# Designing an antibody Fv against a WXG100 protein

The target is a WXG100 family type VII secretion target from Paenibacillus sp. CAA11. The site is a helical surface rich in charged side chains, especially arginine, with nonpolar residues scattered among them.

Target sequence: MNMPSPSEIRRKADGVMSVANDMDREAGKYRSTVNGIGSWWQGEGAKAFKDGYAEIDSEIRRLLTKMRSLRDRVNNLASAVQRAEQEDEKRRLAEAASKSSSGSRRW

The binder is an antibody Fv, made of the variable domains of a heavy chain (HC) and a light chain (LC).

Starting design: VH: EVQLQQSGVELVRAGSSVKMSCKASGYTLTDYYMNWVKQRPGQGLEWIGYNLGGNFVTTYNEKFKGKTTLTVDKSSNTAYMQLRSLTSEDSAVYFCAREAADIAFGIFDYWGQGTTLTVSS VL: DIQMTQIPSSLSASLGDRVSISCRASQDIDNPLNWYQQKPDGTIKLLIYFASKLQSGVPSRFSGSGSGTDYSLTISNLEQEDIATYFCQQFDGLPWTFGGGTKLEIK

Predicted starting complex, target first:
């Protein structure tokens, strides 16, 4: 079974952030457009639109926050795998040293 | 250097309105969401709402809808909060707080010094 | 609304001590949690964001940990300037909510 390396896992975290950045950029374009509308549009219809847009904007931003949390959790996984690989290497070196000491006498 | 300078102490009568200011320096105010936070004496912090670029991207805590209006003056780089129909429950320190420029939503990286509001009967 | 419960409400400790402050969310928030320091003069600054990330300019004796519903702020090697009230804040969902605060005193 091929275990993903820490660097492969971190590349997945980078991928999450790439998607998040694209979404943020697109949301920013819509915010600019909506802000441009507000100066000339008045009345109850405008109020309803502004309220609805504010809700949508907040949900998009919450999603982006959750994507950043996901990136962090994926990076934490990479660090955990890295620590596990380091502990496995320590065990292999200790076993090799023990076998060498048992099998290789000075005399 | 980022700084948020809030207006001074307000002593107002119950039933009236007050408008307090938060002047930003070291950055363009309309590029960041501005949040407002209430702290009653000896109590915790309560989020009021945020605004970006004037009235369009404004979200309120339901507790403060109808009580508050958040606005921005781009030319003076200043954010405002108006409270109406004041009661003694509105006596508090009010903070403005900027959201970080990151894609994070809800992290307040710079805070004003607070405006103390006292509402008299 | 997500309720944040902070324990203890006040804490007295000696210079050089290590203290921890607990913050529990009423539902799994998963990582979007900040810690703020309010000095006796009333000024507030960000210490920790995303549960464990140290804000620029904050001393490394401050650290944050936790996940899910349970979070903590640890201050090692207490200094006189650490006299303050500390607040946790979730940003998983609107409305943003804060813990009740922990007042730290140095005896």
């Amino acid at each position: 079974m091929n275990m993903p390396s820490p660097s492969e896992i971190r590349r997945k975290a980078d991928g999450v952030m790439s998607v998040a950045n694209d979404m943020d950029r697109e949301a920013g374009k819509y915010r600019s457009t909506v802000n441009g509308i507000g100066s000339w549009w008045q009345g109850e219809g405008a109020k309803a639109f502004k309220d609805g847009y504010a809700e949508i904007d907040s949900e998009i931003r919450r999603l982006l926050t959750k994507m950043r949390s996901l990136r962090d959790r994926v990076n934490n996984l990479a660090s955990a795998v890295q620590r596990a690989e380091q502990e496995d290497e320590k065990r292999r070196l200790a076993e090799a040293a023990s076998k060498s000491s048992s099998g290789s006498r000075r005399w | 250097e980022v700084q948020l300078q809030q207006s001074g102490v307000e002593l107002v009568r119950a039933g009236s309105s007050v408008k307090m200011s938060c002047k930003a320096s070291g950055y363009t105010l309309t590029d960041y969401y501005m949040n407002w936070v209430k702290q009653r004496p000896g109590q915790g912090l309560e989020w009021i709402g945020y605004n970006l670029g004037g009235n369009f991207v404004t979200t309120y805590n339901e507790k403060f809808k109808g009580k508050t209006t958040l606005t921005v003056d781009k030319s003076s780089n200043t954010a405002y909060m108006q409270l109406r129909s004041l009661t003694s429950e509105d006596s508090a320190v009010y903070f403005c707080a900027r959201e970080a420029a990151d894609i994070a939503f809800g992290i307040f990286d710079y805070w004003g010094q607070g405006t103390t509001l006292t509402v008299s009967s | 609304d997500i309720q944040m419960t902070q324990i203890p409400s006040s804490l007295s400790a000696s210079l050089g001590d290590r203290v921890s402050i607990s913050c529990r969310a009423s539902q799994d928030i998963d990582n979007p949690l900040n810690w703020y320091q309010q000095k006796p003069d009333g000024t507030i600054k960000l210490l920790i964001y995303f549960a464990s990330k140290l804000q620029s300019g904050v001393p490394s004796r401050f650290s944050g940990s936790g996940s899910g519903t349970d979070y903590s702020l640890t201050i090692s090697n207490l200094e006189q300037e650490d006299i303050a009230t500390y607040f946790c804040q979730q940003f998983d969902g609107l409305p943003w909510t804060f813990g009740g605060g922990t007042k730290l005193e140095i005896k």

Numbering runs sequentially along each chain rather than following an antibody scheme. Binder residues are marked HC or LC, and unmarked residues belong to the target. All structures and outcomes here come from computational prediction, and none has been measured experimentally.

## CDR-H3 and CDR-H1 around target Arg61

The first design changes HC Asp102 to Trp in CDR-H3, and the calculation is essentially indifferent to it. The aspartate only grazes Arg68. The much larger tryptophan lies against Asp24, Ala27, Arg31, Arg61 and Leu64 and makes a backbone hydrogen bond with Arg61, while HC Ile103 gains one with Arg68. These added contacts bring no clear predicted benefit, so the starting design stays.

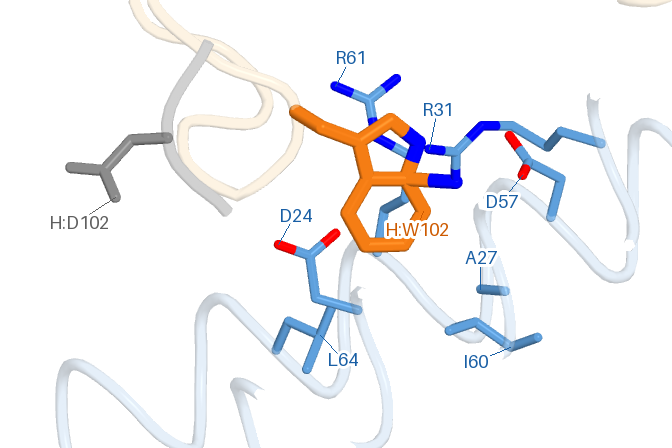
HC Asp102 (gray) to Trp (orange), with the old binder laid onto the new pose and target residues including Asp24, Arg31 and Arg61 in blue. These views use one predicted model apiece and draw its polar contacts as dashes; the discussion ignores those that don't recur across predictions.

Combining HC Glu99 to Asp with HC Ile103 to Leu, both in CDR-H3, is disfavored. In the starting design the glutamate forms a salt bridge with Arg61, and the isoleucine rests against Met17, Asp24 and Arg68. The variant cannot be placed reliably on the target. A shorter acid may fall short of Arg61, or leucine's different branching may fit less well, but the two effects cannot be separated.

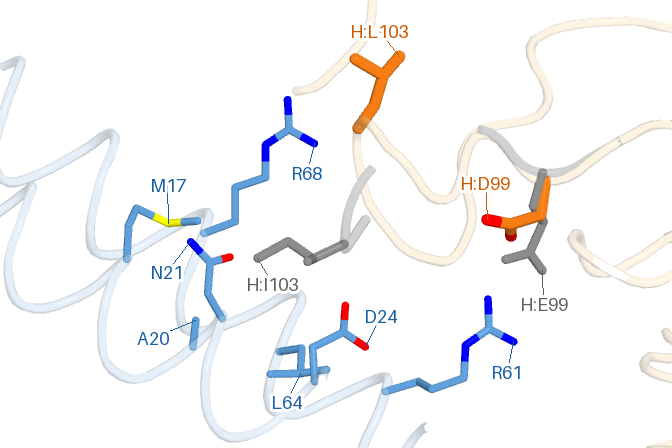
HC Glu99 to Asp and HC Ile103 to Leu, laid onto the earlier pose near target Met17, Asp24, Arg61 and Arg68.

HC Tyr33 to Phe, in CDR-H1, is strongly disfavored by the calculation. The tyrosine hydrogen bonds to Asp57 and leans on Arg61, whereas the variant has no dependable modelled position. Phenylalanine keeps the ring and lacks only the hydroxyl, which suggests that this polar group is an important anchor on the charged surface.

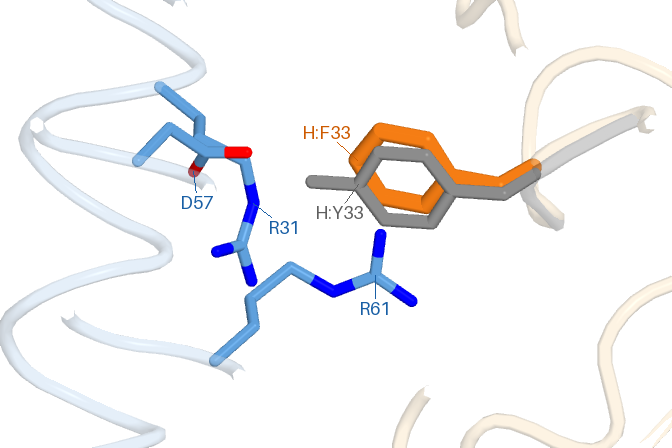
HC Tyr33 to Phe, laid onto the earlier pose beside target Arg31, Asp57 and Arg61.

## The light chain loops and neighboring HC Tyr50

The next design pairs LC Asn31 to Phe with LC Leu94 to Arg, and the calculation heavily disfavors it relative to the start. The asparagine, in CDR-L1, just brushes Ser69 and Asp72, and the leucine, in CDR-L3, hardly reaches Ser58. No trustworthy complex emerges for the variant, so contacts cannot tell us which substitution is responsible. Positions with little target contact are not necessarily free to change.

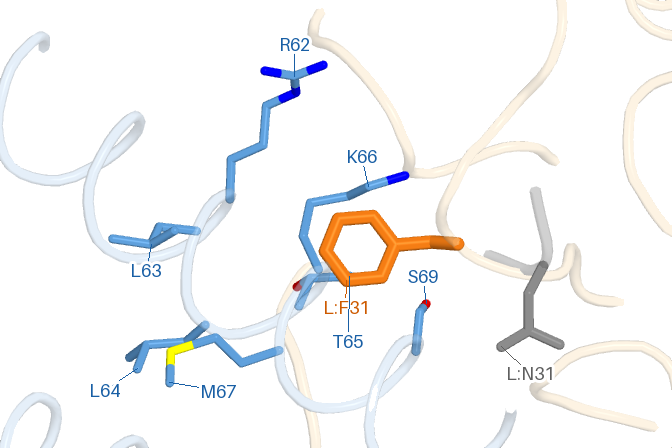
LC Asn31 to Phe, laid onto the earlier pose near target Thr65, Lys66 and Ser69.

HC Tyr50 to Phe together with LC Gly93 to Arg is disfavored. The tyrosine, in CDR-H2, lightly touches Asp57, Ser58 and Arg61, while the CDR-L3 glycine sits at the edge of Arg62. The variant's placement is uncertain. Losing the hydroxyl is one possible cost, and putting a bulky, positive residue in place of a flexible glycine is another.

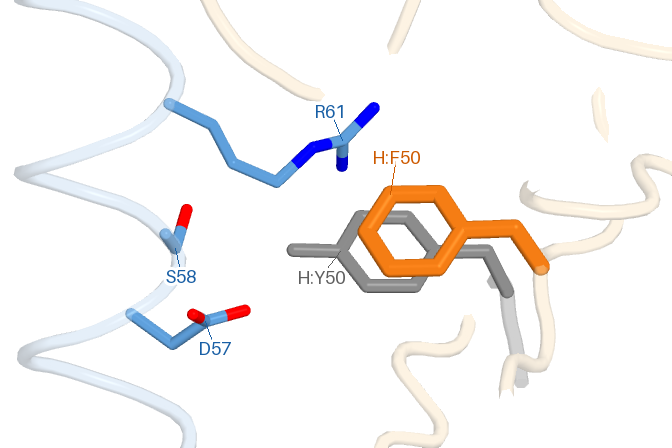
HC Tyr50 to Phe, with target Asp57, Ser58 and Arg61.

In CDR-L2, the calculation disfavors LC Phe50 to Asn. The phenyl ring covers Thr65, Arg68 and Ser69, and with asparagine there the Fv finds no convincing position on the target. A small amide probably cannot replace the broad, flat surface that the ring offers this stretch of helix.

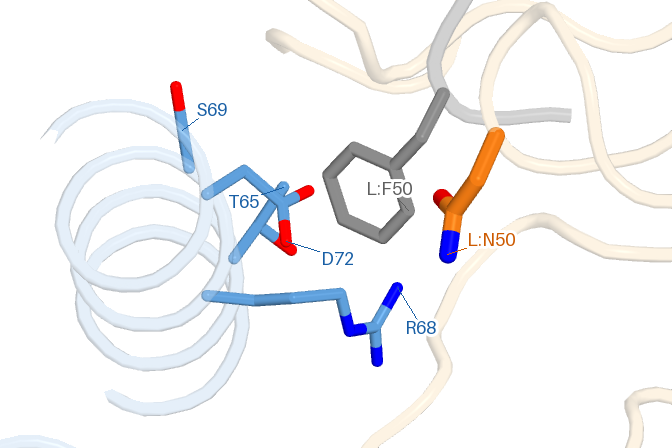
LC Phe50 to Asn, with target Thr65, Arg68, Ser69 and Asp72.

At the same position, LC Phe50 to Tyr is neither favored nor disfavored. Tyrosine keeps the packing against Arg68, though not that against Thr65 and Ser69. Taken with the asparagine result, this suggests that what matters is an aromatic ring beside Arg68, a common pairing at protein interfaces. The starting design remains the best design so far.

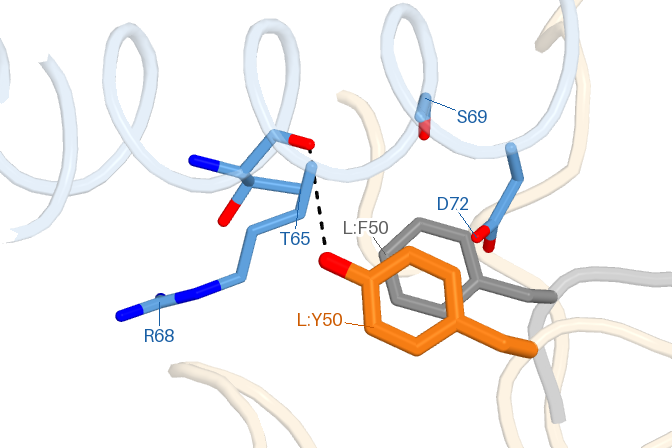
LC Phe50 to Tyr, with target Thr65, Arg68, Ser69 and Asp72.

## CDR-H2 and the patch around target Tyr53

HC Val57 to Ile is favored by the calculation. Valine packs only against Asp57, whereas isoleucine, one carbon larger, also reaches Arg31, Tyr53 and Ala54. Its neighbors adjust as well: HC Asn55 gains a backbone hydrogen bond with Lys50, and HC Phe56 trades Gly38 and Lys50 for Arg31 and Tyr53. The extra carbon appears to fill available space while preserving valine's branching near the backbone. This becomes the best design so far.

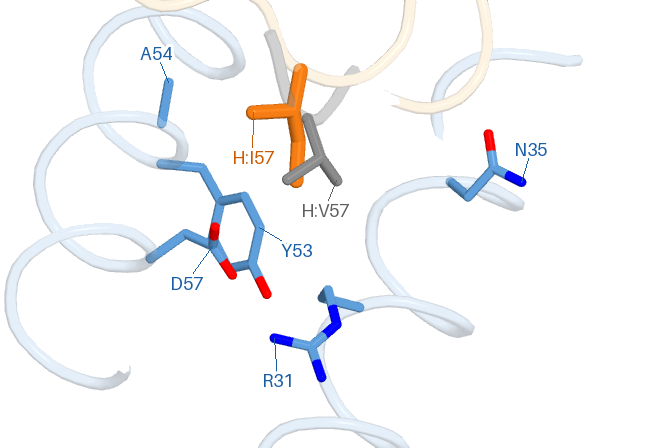
HC Val57 to Ile, among target Arg31, Tyr53, Ala54 and Asp57.

Made on that design, HC Ile57 to Phe is strongly disfavored. The isoleucine's fit among Arg31, Tyr53, Ala54 and Asp57 gives way to a complex that cannot be modelled with confidence. Across valine, isoleucine and phenylalanine, the likely reading is that this space suits a medium aliphatic side chain and cannot accommodate a rigid ring. Isoleucine stays.

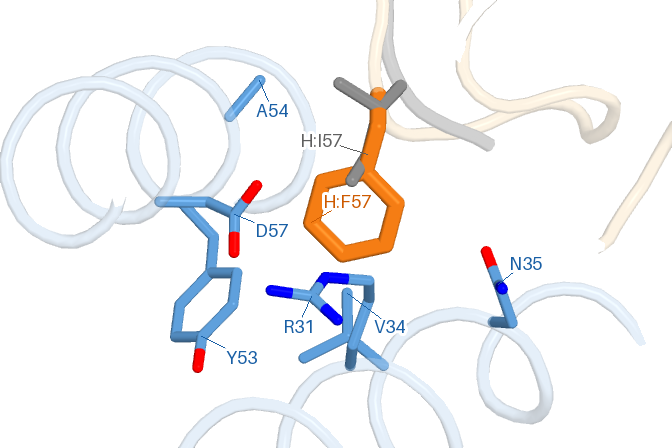
HC Ile57 to Phe, among target Arg31, Val34, Tyr53 and Asp57.

A design with HC Phe56 to Trp and LC Ile29 to Arg is disfavored by a wide margin. The phenylalanine lies against Arg31, Val34, Asn35 and Tyr53, while the CDR-L1 isoleucine has no consistent contact with the target. With no reliable structure for the variant, we can only speculate. Tryptophan may crowd the patch, or arginine may disturb a position that often supports CDR-L1 from within. Neither is kept.

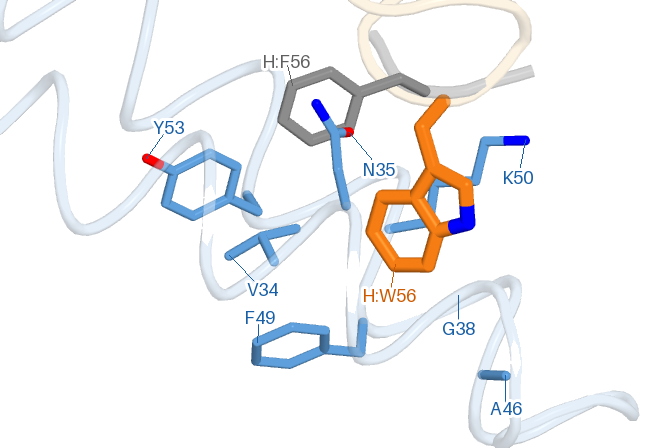
HC Phe56 to Trp, near target Val34, Asn35, Lys50 and Tyr53.

## The heavy chain loops near target Arg61, Asp24 and Val34

The calculation favors HC Phe105 to Ala, in CDR-H3. In the best design so far, the ring contacts Ser58, Arg61 and Arg62. Alanine keeps only Arg61, and LC Asn31 loses a hydrogen bond to Asp72, so the contacts alone do not explain the gain. Perhaps removing the ring lets the surrounding loops settle more comfortably. The alanine is carried forward with HC Ile57.

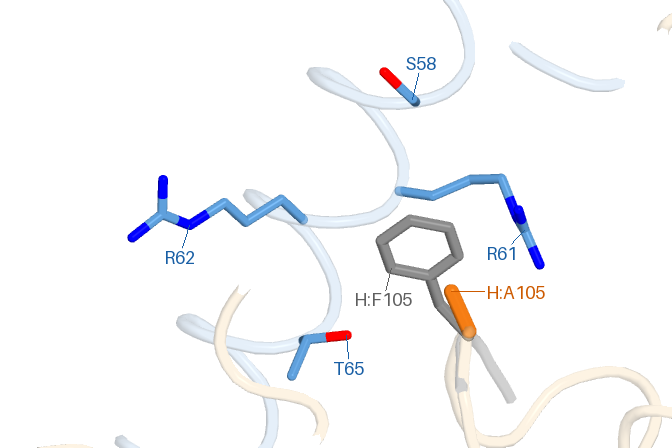
HC Phe105 to Ala, with target Ser58, Arg61, Arg62 and Thr65.

Next come HC Phe56 to Val and HC Asp102 to Ser, which are favored as a pair. Valine keeps Val34 and Asn35, gives up Arg31 and Tyr53, and picks up Lys50. The aspartate by now sits close to the like charge of Asp24, and serine replaces that repulsion with a hydrogen bond. Elsewhere, HC Leu52 gains packing against Arg31 and a backbone hydrogen bond with Asn35, and HC Ile103 reaches Ala20, while HC Ile57 loses Ala54 and LC Phe50 loses Thr65.

Charge relief is a tempting explanation, but tryptophan removes the same charge from the starting design without a clear gain. The serine's hydrogen bond, the smaller valine or both may matter. The two substitutions enter the best design so far together.

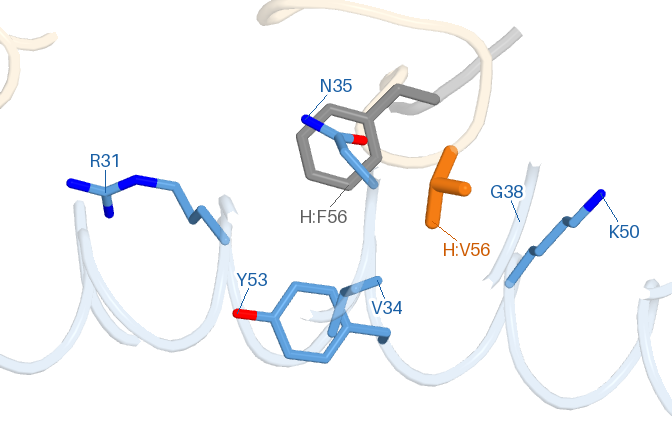
HC Phe56 to Val, near target Val34, Asn35, Lys50 and Tyr53.

HC Ala104 to Trp is disfavored by the calculation. This CDR-H3 alanine scarcely meets Arg68, whereas tryptophan packs against it. HC Ser102 also gains a hydrogen bond to Arg31, and HC Ala105 a backbone hydrogen bond with Arg68. The new contacts do not account for the outcome, although the bulky indole may strain the loop. Alanine is retained.

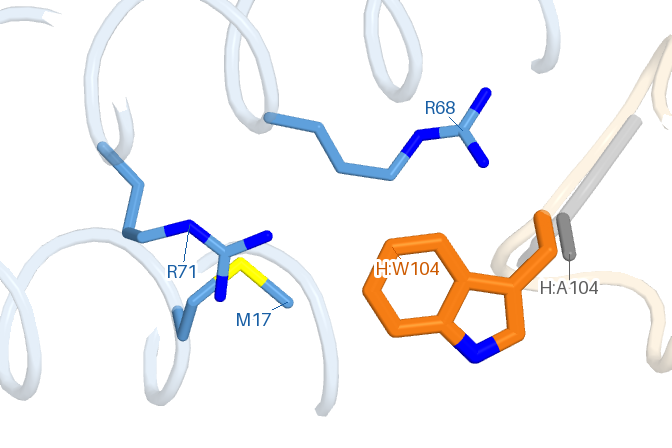
HC Ala104 to Trp, with target Met17, Arg68 and Arg71.

## Positions facing target Arg61 and Arg62

For LC Gly93 to Lys, the calculation shows no real preference. Lysine lies along Arg62, which glycine only skims. HC Val56 exchanges Lys50 for Arg31, and HC Leu52 loses its backbone hydrogen bond with Asn35. The substitution is not adopted. Tolerance of a positive residue here hints that HC Tyr50 to Phe is the costly partner of LC Gly93 to Arg, although both the side chain and the background differ.

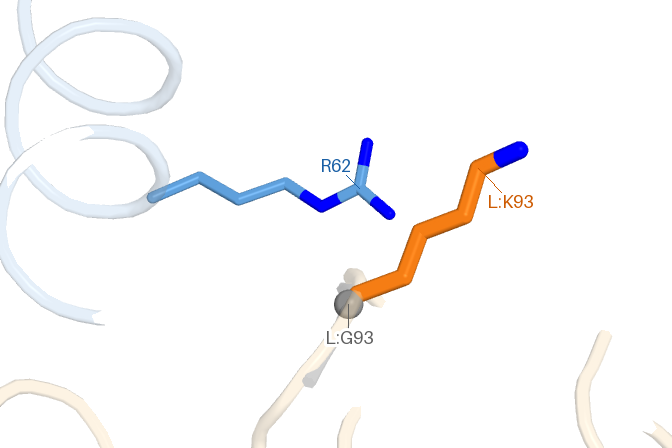
LC Gly93 to Lys, beside target Arg62.

The substitution HC Tyr50 to Leu is disfavored. In the best design so far, this tyrosine both hydrogen bonds to Arg61 and packs against it, while leucine makes only glancing contact. LC Phe50 regains Thr65, but HC Leu52 loses its bond with Asn35 and HC Val56 loses Lys50. Those same losses accompany the neutral lysine design, so the missing ring and hydroxyl at Arg61 seem the likelier cause.

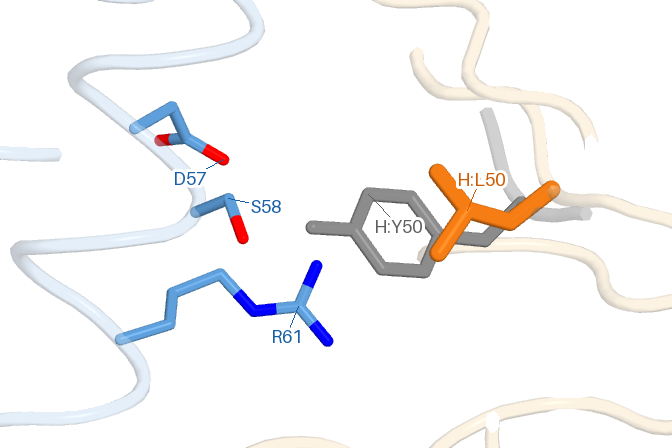
HC Tyr50 to Leu, with target Asp57, Ser58 and Arg61.

Changing HC Ala105 to Ser gives a design that the calculation disfavors. Alanine's packing against Arg61 is replaced by a backbone hydrogen bond. HC Ala104 gains contact with Leu64 and a backbone hydrogen bond with Thr65, while the links from HC Leu52 to Asn35 and from HC Val56 to Lys50 disappear. Since alanine is preferred to both phenylalanine and serine, the position seems to suit a side chain that is small and also nonpolar.

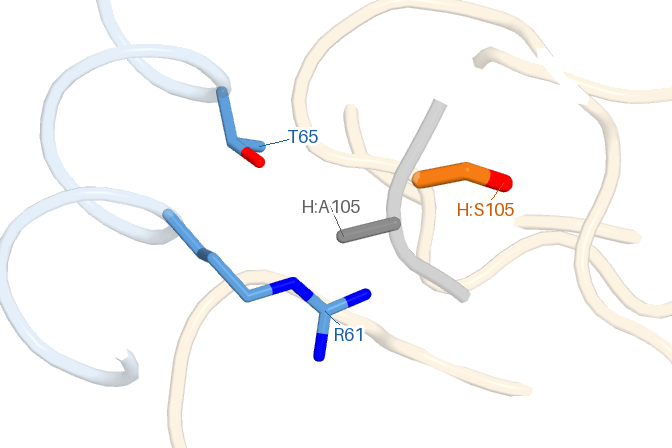
HC Ala105 to Ser, with target Arg61 and Thr65.

## The interface as a whole

The best design overall carries HC Phe56 to Val, HC Val57 to Ile, HC Asp102 to Ser and HC Phe105 to Ala, with the light chain unchanged. It is strongly favored over the starting design, and its interface is predicted with moderate confidence.

Final design: VH: EVQLQQSGVELVRAGSSVKMSCKASGYTLTDYYMNWVKQRPGQGLEWIGYNLGGNVITTYNEKFKGKTTLTVDKSSNTAYMQLRSLTSEDSAVYFCAREAASIAAGIFDYWGQGTTLTVSS VL: DIQMTQIPSSLSASLGDRVSISCRASQDIDNPLNWYQQKPDGTIKLLIYFASKLQSGVPSRFSGSGSGTDYSLTISNLEQEDIATYFCQQFDGLPWTFGGGTKLEIK

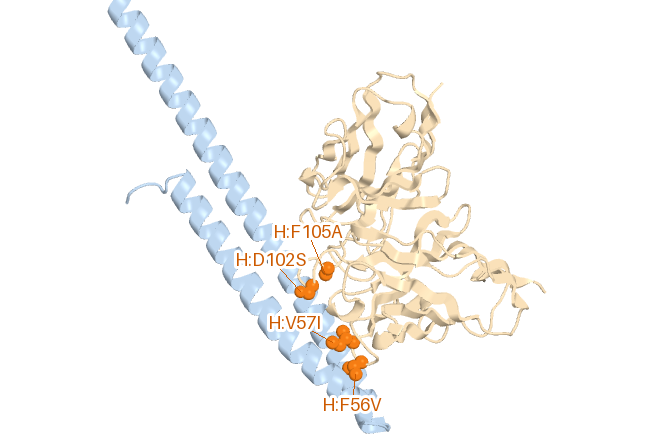
The whole final complex, with the target pale blue, the binder pale orange and the side chains that differ from the start as orange spheres.

The predictions favor a binder that surrounds target Arg61 with complementary chemistry. HC Glu99 supplies a salt bridge, HC Tyr50 a ring and a hydrogen bond, and HC Ala105 a small nonpolar contact. HC Tyr33 also leans on Arg61 while hydrogen bonding to Arg31 and Asp57. Nearby, isoleucine is the preferred size at HC position 57, against Arg31, Asn35 and Tyr53. Compact HC Val56 by Val34 and neutral, polar HC Ser102 by Asp24 are favored as a pair, and HC Ile103 covers the patch around Met17 and Ala20.

On the light chain, the predictions favor an aromatic ring at LC position 50 against Arg68. Salt bridges from LC Asp30 to Arg73, LC Lys53 to Asp72 and LC Asp92 to Lys66 also line the modelled interface, though no substitution tests them.

The changes to avoid, by these predictions, are removing the HC Tyr33 hydroxyl, replacing the ring at position 50 of either chain, placing large aromatics at HC positions 57, 104 or 105, and making HC position 105 polar. On this target, a side chain of suitable size and chemistry appears to do more for predicted binding than one that simply adds contacts.